# Designing a minibinder against a bacterial YbjN domain-containing protein

Target, a YbjN domain-containing protein: MPKLNTKESIIEFMKQEGFEVKEQKGDVLVLTDEDGFTIFSAINDMQIEFMVDICGEKDLKQDRLLEAYKKLLDMNTEILPTCYGIDNSDSGNSRIVLVDSLALENLDENELQLSLSSLAQNTINAVRMLNPYLINPMSV

Starting binder, 66 residues: SKFRFSPEQKKIVKELREEVYEEAIEEVKKRLRSSKGGKLTEEEIEEIVEKIKKSYSNLPVFKLLL

Backbone model:
């Protein structure tokens, strides 16, 4: 098993998994697969962080927000290693996100592959569950 | 504190989000143009895209269209 012990080796593995990887300022990586699915990532000496932007809190029916959030919390018991959360860093524009964090120490390909595949699947799961809560539901 | 995206990195993600969204929309159009032997007209593609834009923050919804 090749070791995932450098940023370069990790990026190469993600490319092998079908992602285009663009390095941005601030050590942010943007991963995009051939279907347009996008993951934001950051890698430092100790850890890889992943974040998927699901939707805005403002996109949801505000009188059903608590119900939607309870369903996301319930789903969190079944979607490990990933987790739904809320990014409140932009005041007034909270985002619903899906995240994972991996330690680099002894990281193997199976752990990284599981994270990437789980992020994709649990994004789909969230979009399907949240659709009836959207102010403008998608007809799918 | 735990390793998470830093406040600076989250600001960068905010700036990138709109660019990423527009790129995702172009991929949806590309897929729609090639789907079902190209039977969709440009007008039909734009109508589908307009519905997606009304949901704006459902960027990953493309996987559901597959």
């Amino acid at each position: 098993m090749p070791k995932l012990n450098t940023k370069e080796s990790i990026i190469e593995f993600m490319k092998q998994e079908g992602f285009e990887v663009k390095e941005q300022k601030g050590d942010v990586l943007v991963l995009t697969d051939e279907d347009g699915f996008t993951i934001f990532s950051a890698i430092n000496d100790m850890q890889i962080e992943f974040m998927v932007d699901i939707c805005g809190e403002k996109d949801l029916k505000q009188d059903r927000l608590l119900e939607a959030y309870k369903k996301l919390l319930d789903m969190n018991t079944e979607i490990l290693p990933t987790c739904y959360g809320i990014d409140n860093s932009d005041s007034g524009n909270s985002r619903i996100v899906l995240v994972d964090s991996l330690a680099l120490e002894n990281l193997d390909e199976n752990e990284l592959q599981l994270s990437l595949s789980s992020l994709a699947q649990n994004t789909i799961n969230a979009v399907r569950m949240l659709n009836p809560y959207l102010i403008n539901p998608m007809s799918v | 504190s735990k390793f998470r995206f830093s406040p600076e990195q989250k600001k960068i993600v905010k700036e990138l989000r709109e660019e990423v969204y527009e790129e995702a929309i172009e991929e949806v159009k590309k897929r729609l143009r090639s789907s079902k032997g190209g039977k969709l007209t440009e007008e039909e593609i734009e109508e589908i895209v307009e519905k997606i834009k009304k949901s704006y923050s459902n960027l990953p919804v493309f996987k559901l269209l597959l």

The binder's N-terminal loop and helix 1 lie across target strands bearing Val28, Phe40 and Met51. Helix 2 meets the target's tail around Met138, and helix 3 reaches a target helix at Val127. All structures and effects described here are computed predictions, not measurements, and real binding may differ.

Each variant mutates the working design, the best binder so far, and is compared with it.

## Helix 1 and the binder's loops

Q: In helix 1, Lys10 forms a salt bridge with target Asp87, while loop residue Ser57 hydrogen-bonds to target Asp59 and Arg95. Does K10R/S57G weaken or strengthen the grip?

A: Neither, the predicted grip is essentially unchanged, so the starting binder stays. Arg10 preserves the salt bridge. Gly57 has no lasting contact, suggesting that the serine's bonds are dispensable.

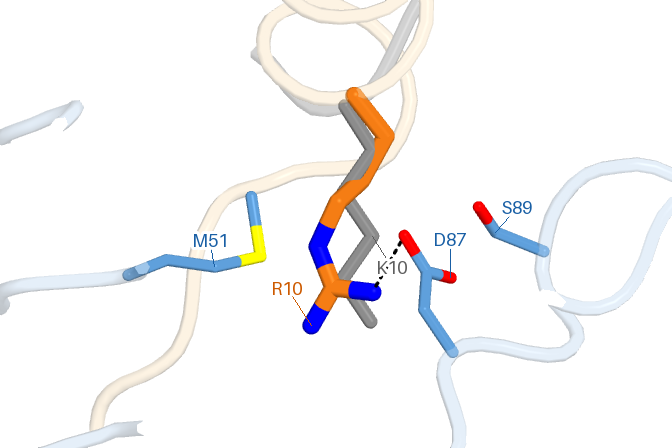
K10R, with the old side chain gray, the new one orange, and target Met51, Asp87 and Ser89 blue. Throughout, dashed lines are the polar contacts of just the one model drawn; the description keeps to bonds found in a majority of the models.

Q: Arg4, in the binder's N-terminal loop, only grazes target Glu49. Is binding better after R4K, or not?

A: Not better; predicted binding is unchanged, and Arg4 stays. Lysine offers the same charge and the same marginal contact.

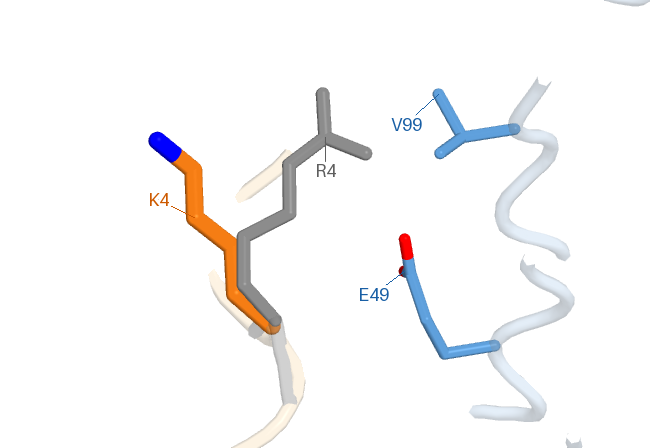
R4K beside target Glu49 and Val99.

Q: Binder Arg4 grazes target Glu49, and Glu27 in helix 1 scarcely reaches target Glu34. Would R4A/E27L hurt how the binder sticks?

A: No, it is predicted to help, and both mutations join the working design. Ala4 remains peripheral, while Leu27 and nearby Ala24 settle against target Gly36. Removing a negative charge beside an acidic loop may help, though neither mutation is tested alone.

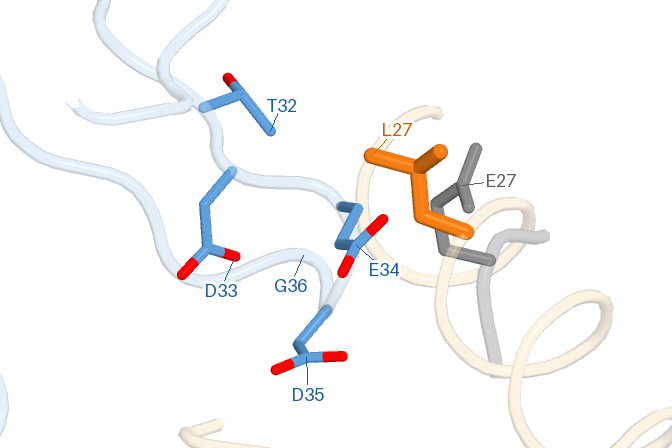
E27L beside target Glu34, Asp35 and Gly36.

## Around helix 3 and the target's strands

Q: Pro60, in helix 3, makes no lasting target contact. Is the P60F variant worth pursuing?

A: Not for binding, which is predicted to be unchanged, so Pro60 stays. Phe60 reaches target Thr123, but binder Val61 loses that contact, possibly an even trade.

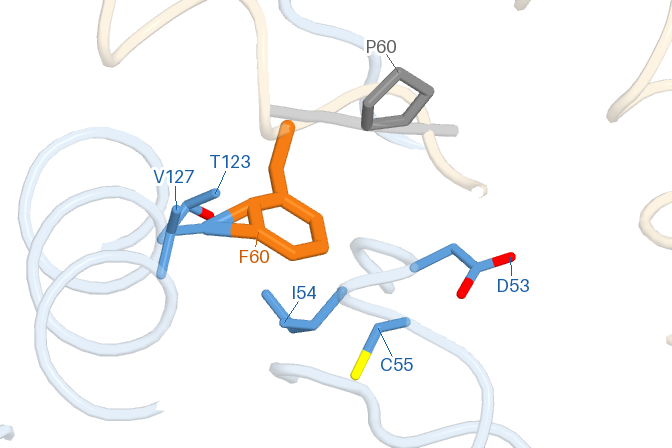
P60F near target Asp53, Thr123 and Val127.

Q: In helix 1, Val13 rests on target Phe40 and Met51, and Arg17 pairs with target Asp53. In which direction does V13A/R17L push binding?

A: Downward in the prediction, so the pair is dropped. Ala13 loses target Met51, and Leu17 touches target Phe40 and Asp53 with no charge to offer. The missing salt bridge, reduced packing or both may be responsible.

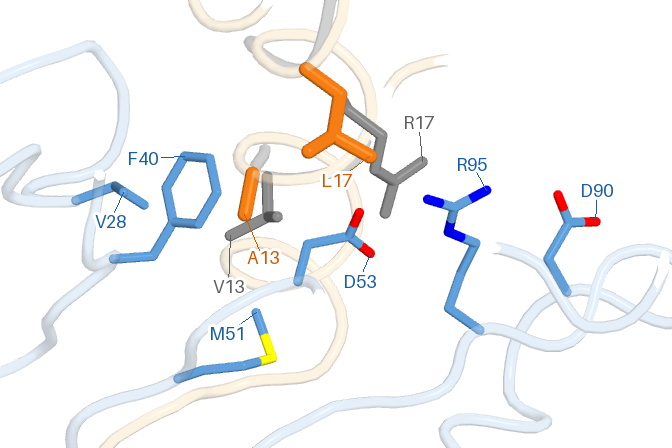
V13A/R17L among target Phe40, Met51, Asp53 and Arg95.

Q: Gln9, in helix 1, touches target Val28 and hydrogen-bonds to the backbone of target Gly26. Does Q9R weaken or strengthen the grip?

A: Neither, the modelled grip is about the same, and Gln9 stays. Arg9 adds a salt bridge to target Asp27 and a hydrogen bond to the backbone of target Ile43. Contacts lost by binder Phe3 and Lys10 may offset these.

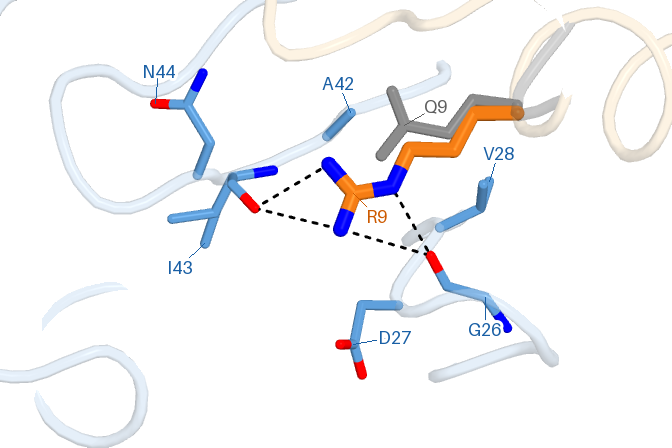
Q9R near target Gly26, Asp27, Val28 and Ile43.

Q: Leu59, in the loop before helix 3, brushes target Thr38, Asp53 and Ile54. Is binding better after L59N, or not?

A: Not better; it is computed to be unchanged, and Leu59 stays. Asn59 hydrogen-bonds to the target backbone at Asp53 and Ile54, perhaps only repaying the cost of shedding water.

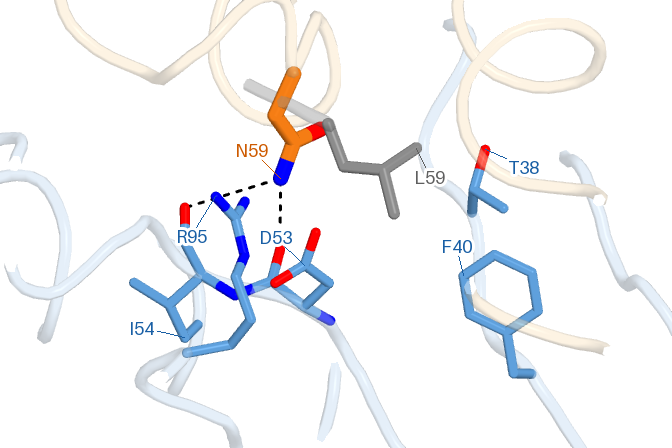
L59N beside target Thr38, Asp53 and Ile54.

## Nonpolar surfaces and the target's tail

Q: Binder loop residue Phe5 nestles among target Phe40, Ala42, Phe50 and Met51. Leu64, in helix 3, lies against target Ile124, Val127 and Arg128. Would F5Y/L64Y hurt how the binder sticks?

A: Yes, it is predicted to hurt badly, and neither mutation is kept. Tyr5 hydrogen-bonds to the target backbone but loses packing against Phe40 and Ser41, while Tyr64 retains only target Ile124. A buried hydroxyl at position 5 or an ill-fitting ring at 64 could explain the loss.

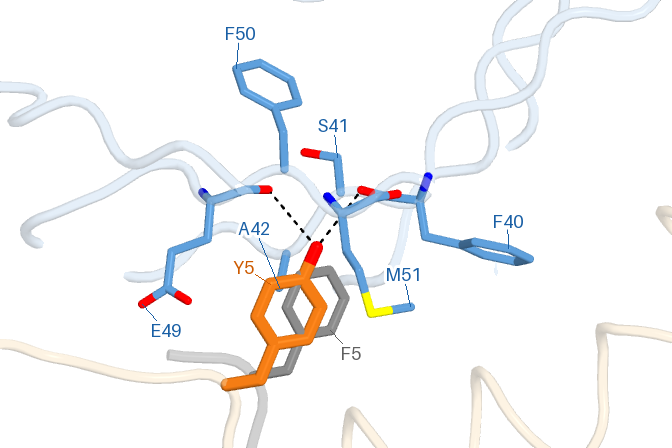
F5Y among target Phe40, Ala42, Glu49 and Met51.

Q: Glu19, in helix 1, has no persistent partner, and Leu65, in helix 3, touches target Met138. Is the E19I/L65F variant worth pursuing?

A: Yes, it is expected to bind better and becomes the working design. Ile19 leans on target Glu23, while Phe65 spans target Ile124, Val127, Met138 and Val140. The ring plausibly covers this nonpolar patch more fully, though removing the acid at 19 may also contribute.

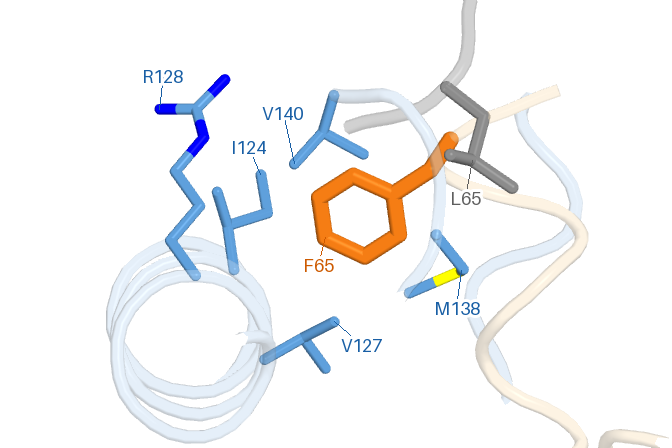
L65F among target Ile124, Val127, Met138 and Val140.

Q: Ser55, in helix 2, now only skims target Asp59 and Asn136. In which direction does S55K push binding?

A: Upward in the prediction, and the mutation is kept. Lys55 lies against target Asn136 and hydrogen-bonds to it through its own backbone, so the longer side chain may help hold the target's tail. Binder Lys63 also gains a hydrogen bond to target Thr38.

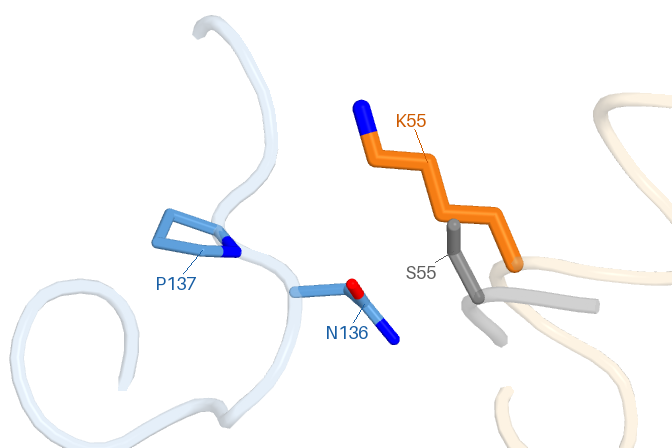
S55K beside target Asn136 and Pro137.

Q: Leu27, in helix 1, now just brushes target Asp35 and Gly36, while binder loop residue Leu59 sits against target Cys55, Leu134 and Met138. Does L27A/L59V weaken or strengthen the grip?

A: It weakens the predicted grip, so both leucines stay. Ala27 remains marginal, and Val59 keeps only target Met138. Valine's shorter reach is a likely cause, although the alanine may share the blame.

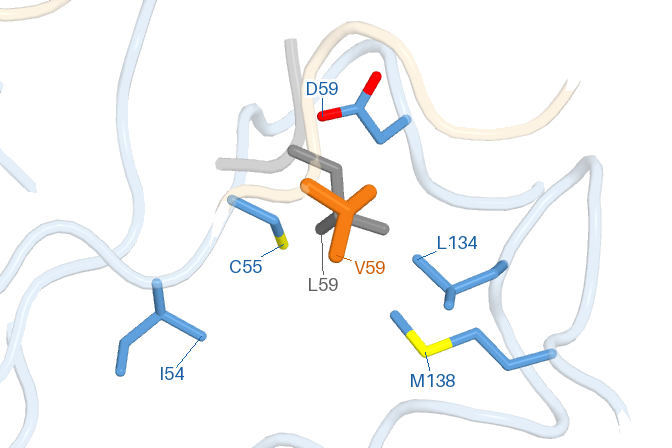
L59V near target Cys55, Leu134 and Met138.

## The N-terminal loop and the face of helix 1

Q: Binder loop residue Ala4 grazes target Glu49. Gln9, in helix 1, touches target Val28 and now hydrogen-bonds to target Asp27. Is binding better after A4R/Q9E, or not?

A: Not. It is predicted to be worse, and the pair is dropped. Arg4 makes little contact, while Glu9 loses the hydrogen bond and puts a negative charge beside target Asp27. Repulsion is plausible, but restoring Arg4 may also cost something.

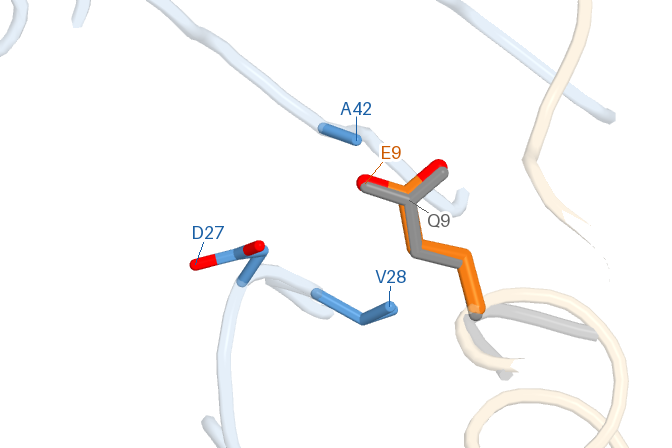
Q9E beside target Asp27, Val28 and Ala42.

Q: In helix 1, Lys10 touches target Asp87 and Ser89, and Leu16 fits among target Lys25, Val28, Val30 and Phe40. Would K10Q/L16V hurt how the binder sticks?

A: Yes, a large loss is predicted, so the working design stands. Gln10 hydrogen-bonds to target Ser89 but leaves Asp87. Val16 gains target Gln24 but loses Lys25 and Val28. Lost charge, altered packing and valine's poor fit in helices could all contribute.

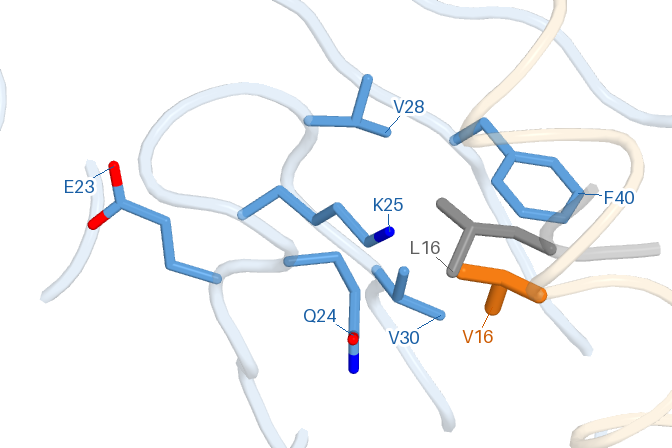
L16V among target Gln24, Lys25, Val28, Val30 and Phe40.

Q: Binder loop residue Phe3 meets target Gln47 through packing and a backbone hydrogen bond. Ile12, in helix 1, rests on target Lys25 and Val28. Is the F3Q/I12E variant worth pursuing?

A: Not for binding; the prediction is unchanged, and neither mutation is kept. Gln3 retains the backbone bond. Glu12 preserves the packing and bonds to the backbone of target Asp27, suggesting that both positions tolerate polar residues.

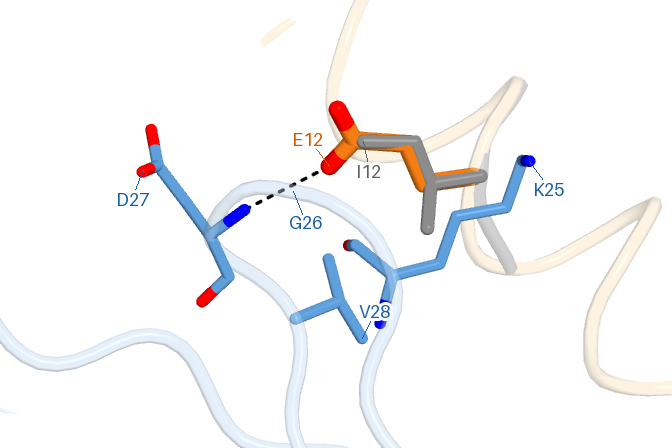
I12E beside target Lys25, Gly26, Asp27 and Val28.

Q: Binder Phe3 contacts target Gln47, and Glu23 in helix 1 presses against the target's own Glu23. In which direction does F3H/E23N push binding?

A: Downward, as modelled, so the pair is dropped. His3 keeps the contacts with target Gln47, while Asn23 removes the charge clash but hardly reaches the target. Binder Leu59 and Val61 also lose some packing, yet the contacts give no clear explanation.

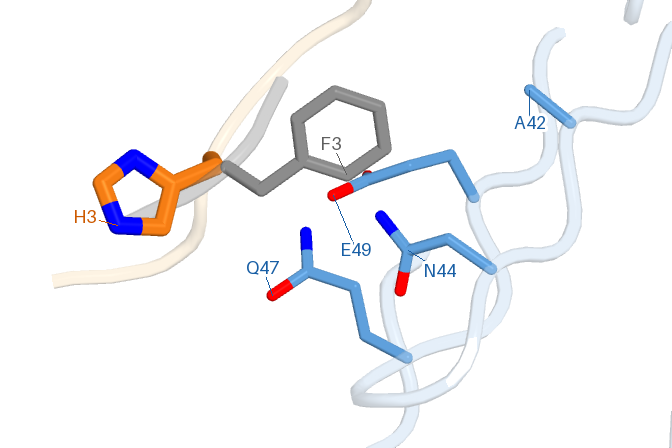
F3H near target Asn44, Gln47 and Glu49.

Q: Binder Phe3 still rests on target Gln47, and Pro60, in helix 3, skims target Asp53, Ile54 and Arg95. Does F3R/P60F weaken or strengthen the grip?

A: It strengthens the predicted grip, and both mutations are kept. Arg3 hydrogen-bonds through its backbone to target Ser101, and Phe60 lies against target Asp53. The earlier neutral result for P60F points toward Arg3, but the surrounding design and the ring's partner have since changed, so credit remains uncertain.

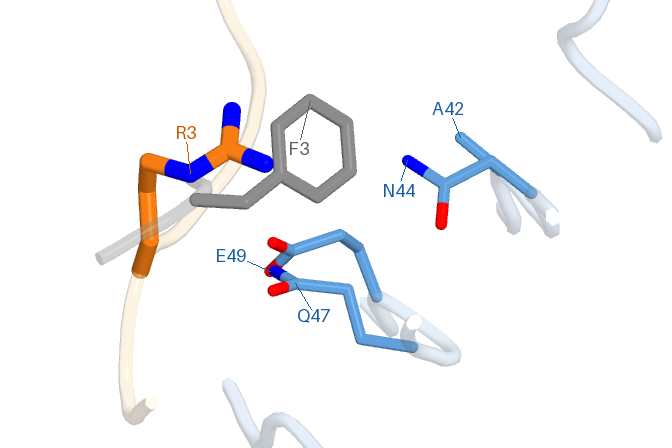
F3R near target Ala42, Asn44, Gln47 and Glu49.

## The whole interface

The best design carries F3R/R4A/E19I/E27L/S55K/P60F/L65F. It is predicted to bind far better than the starting binder, with a confidently modelled interface.

Its sequence: SKRAFSPEQKKIVKELREIVYEEAIELVKKRLRSSKGGKLTEEEIEEIVEKIKKKYSNLFVFKLFL

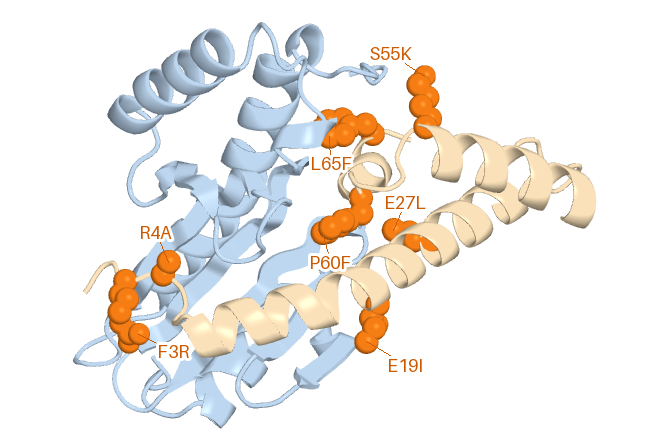
The final complex, with the target pale blue, the binder pale orange and side chains changed from the start as orange spheres.

## What this target wants from a binder

The predictions favor nonpolar packing in two regions. Binder Phe5, Val13, Leu16 and Val20 cover the strands around target Phe40, while binder Leu59 and Phe65 engage the surface around target Met138. At the edges, the favored design has nonpolar Ile19 and Leu27 in place of glutamates near target acids.

The favored polar pairings put binder Arg17 beside target Asp53 and Asp87, binder Gln9 beside target Asp27, and binder Lys55 along target Asn136. Arg3 and Phe60 are favored together.

The predictions argue against shortening binder residues 13, 16 and 59, removing positive charge at 10 or 17, placing an acid at 9, introducing tyrosines at 5 and 64, or combining His3 with Asn23. These cautions all come from paired mutations, so individual blame is tentative. Extra hydrogen bonds or salt bridges alone do not reliably improve predicted binding.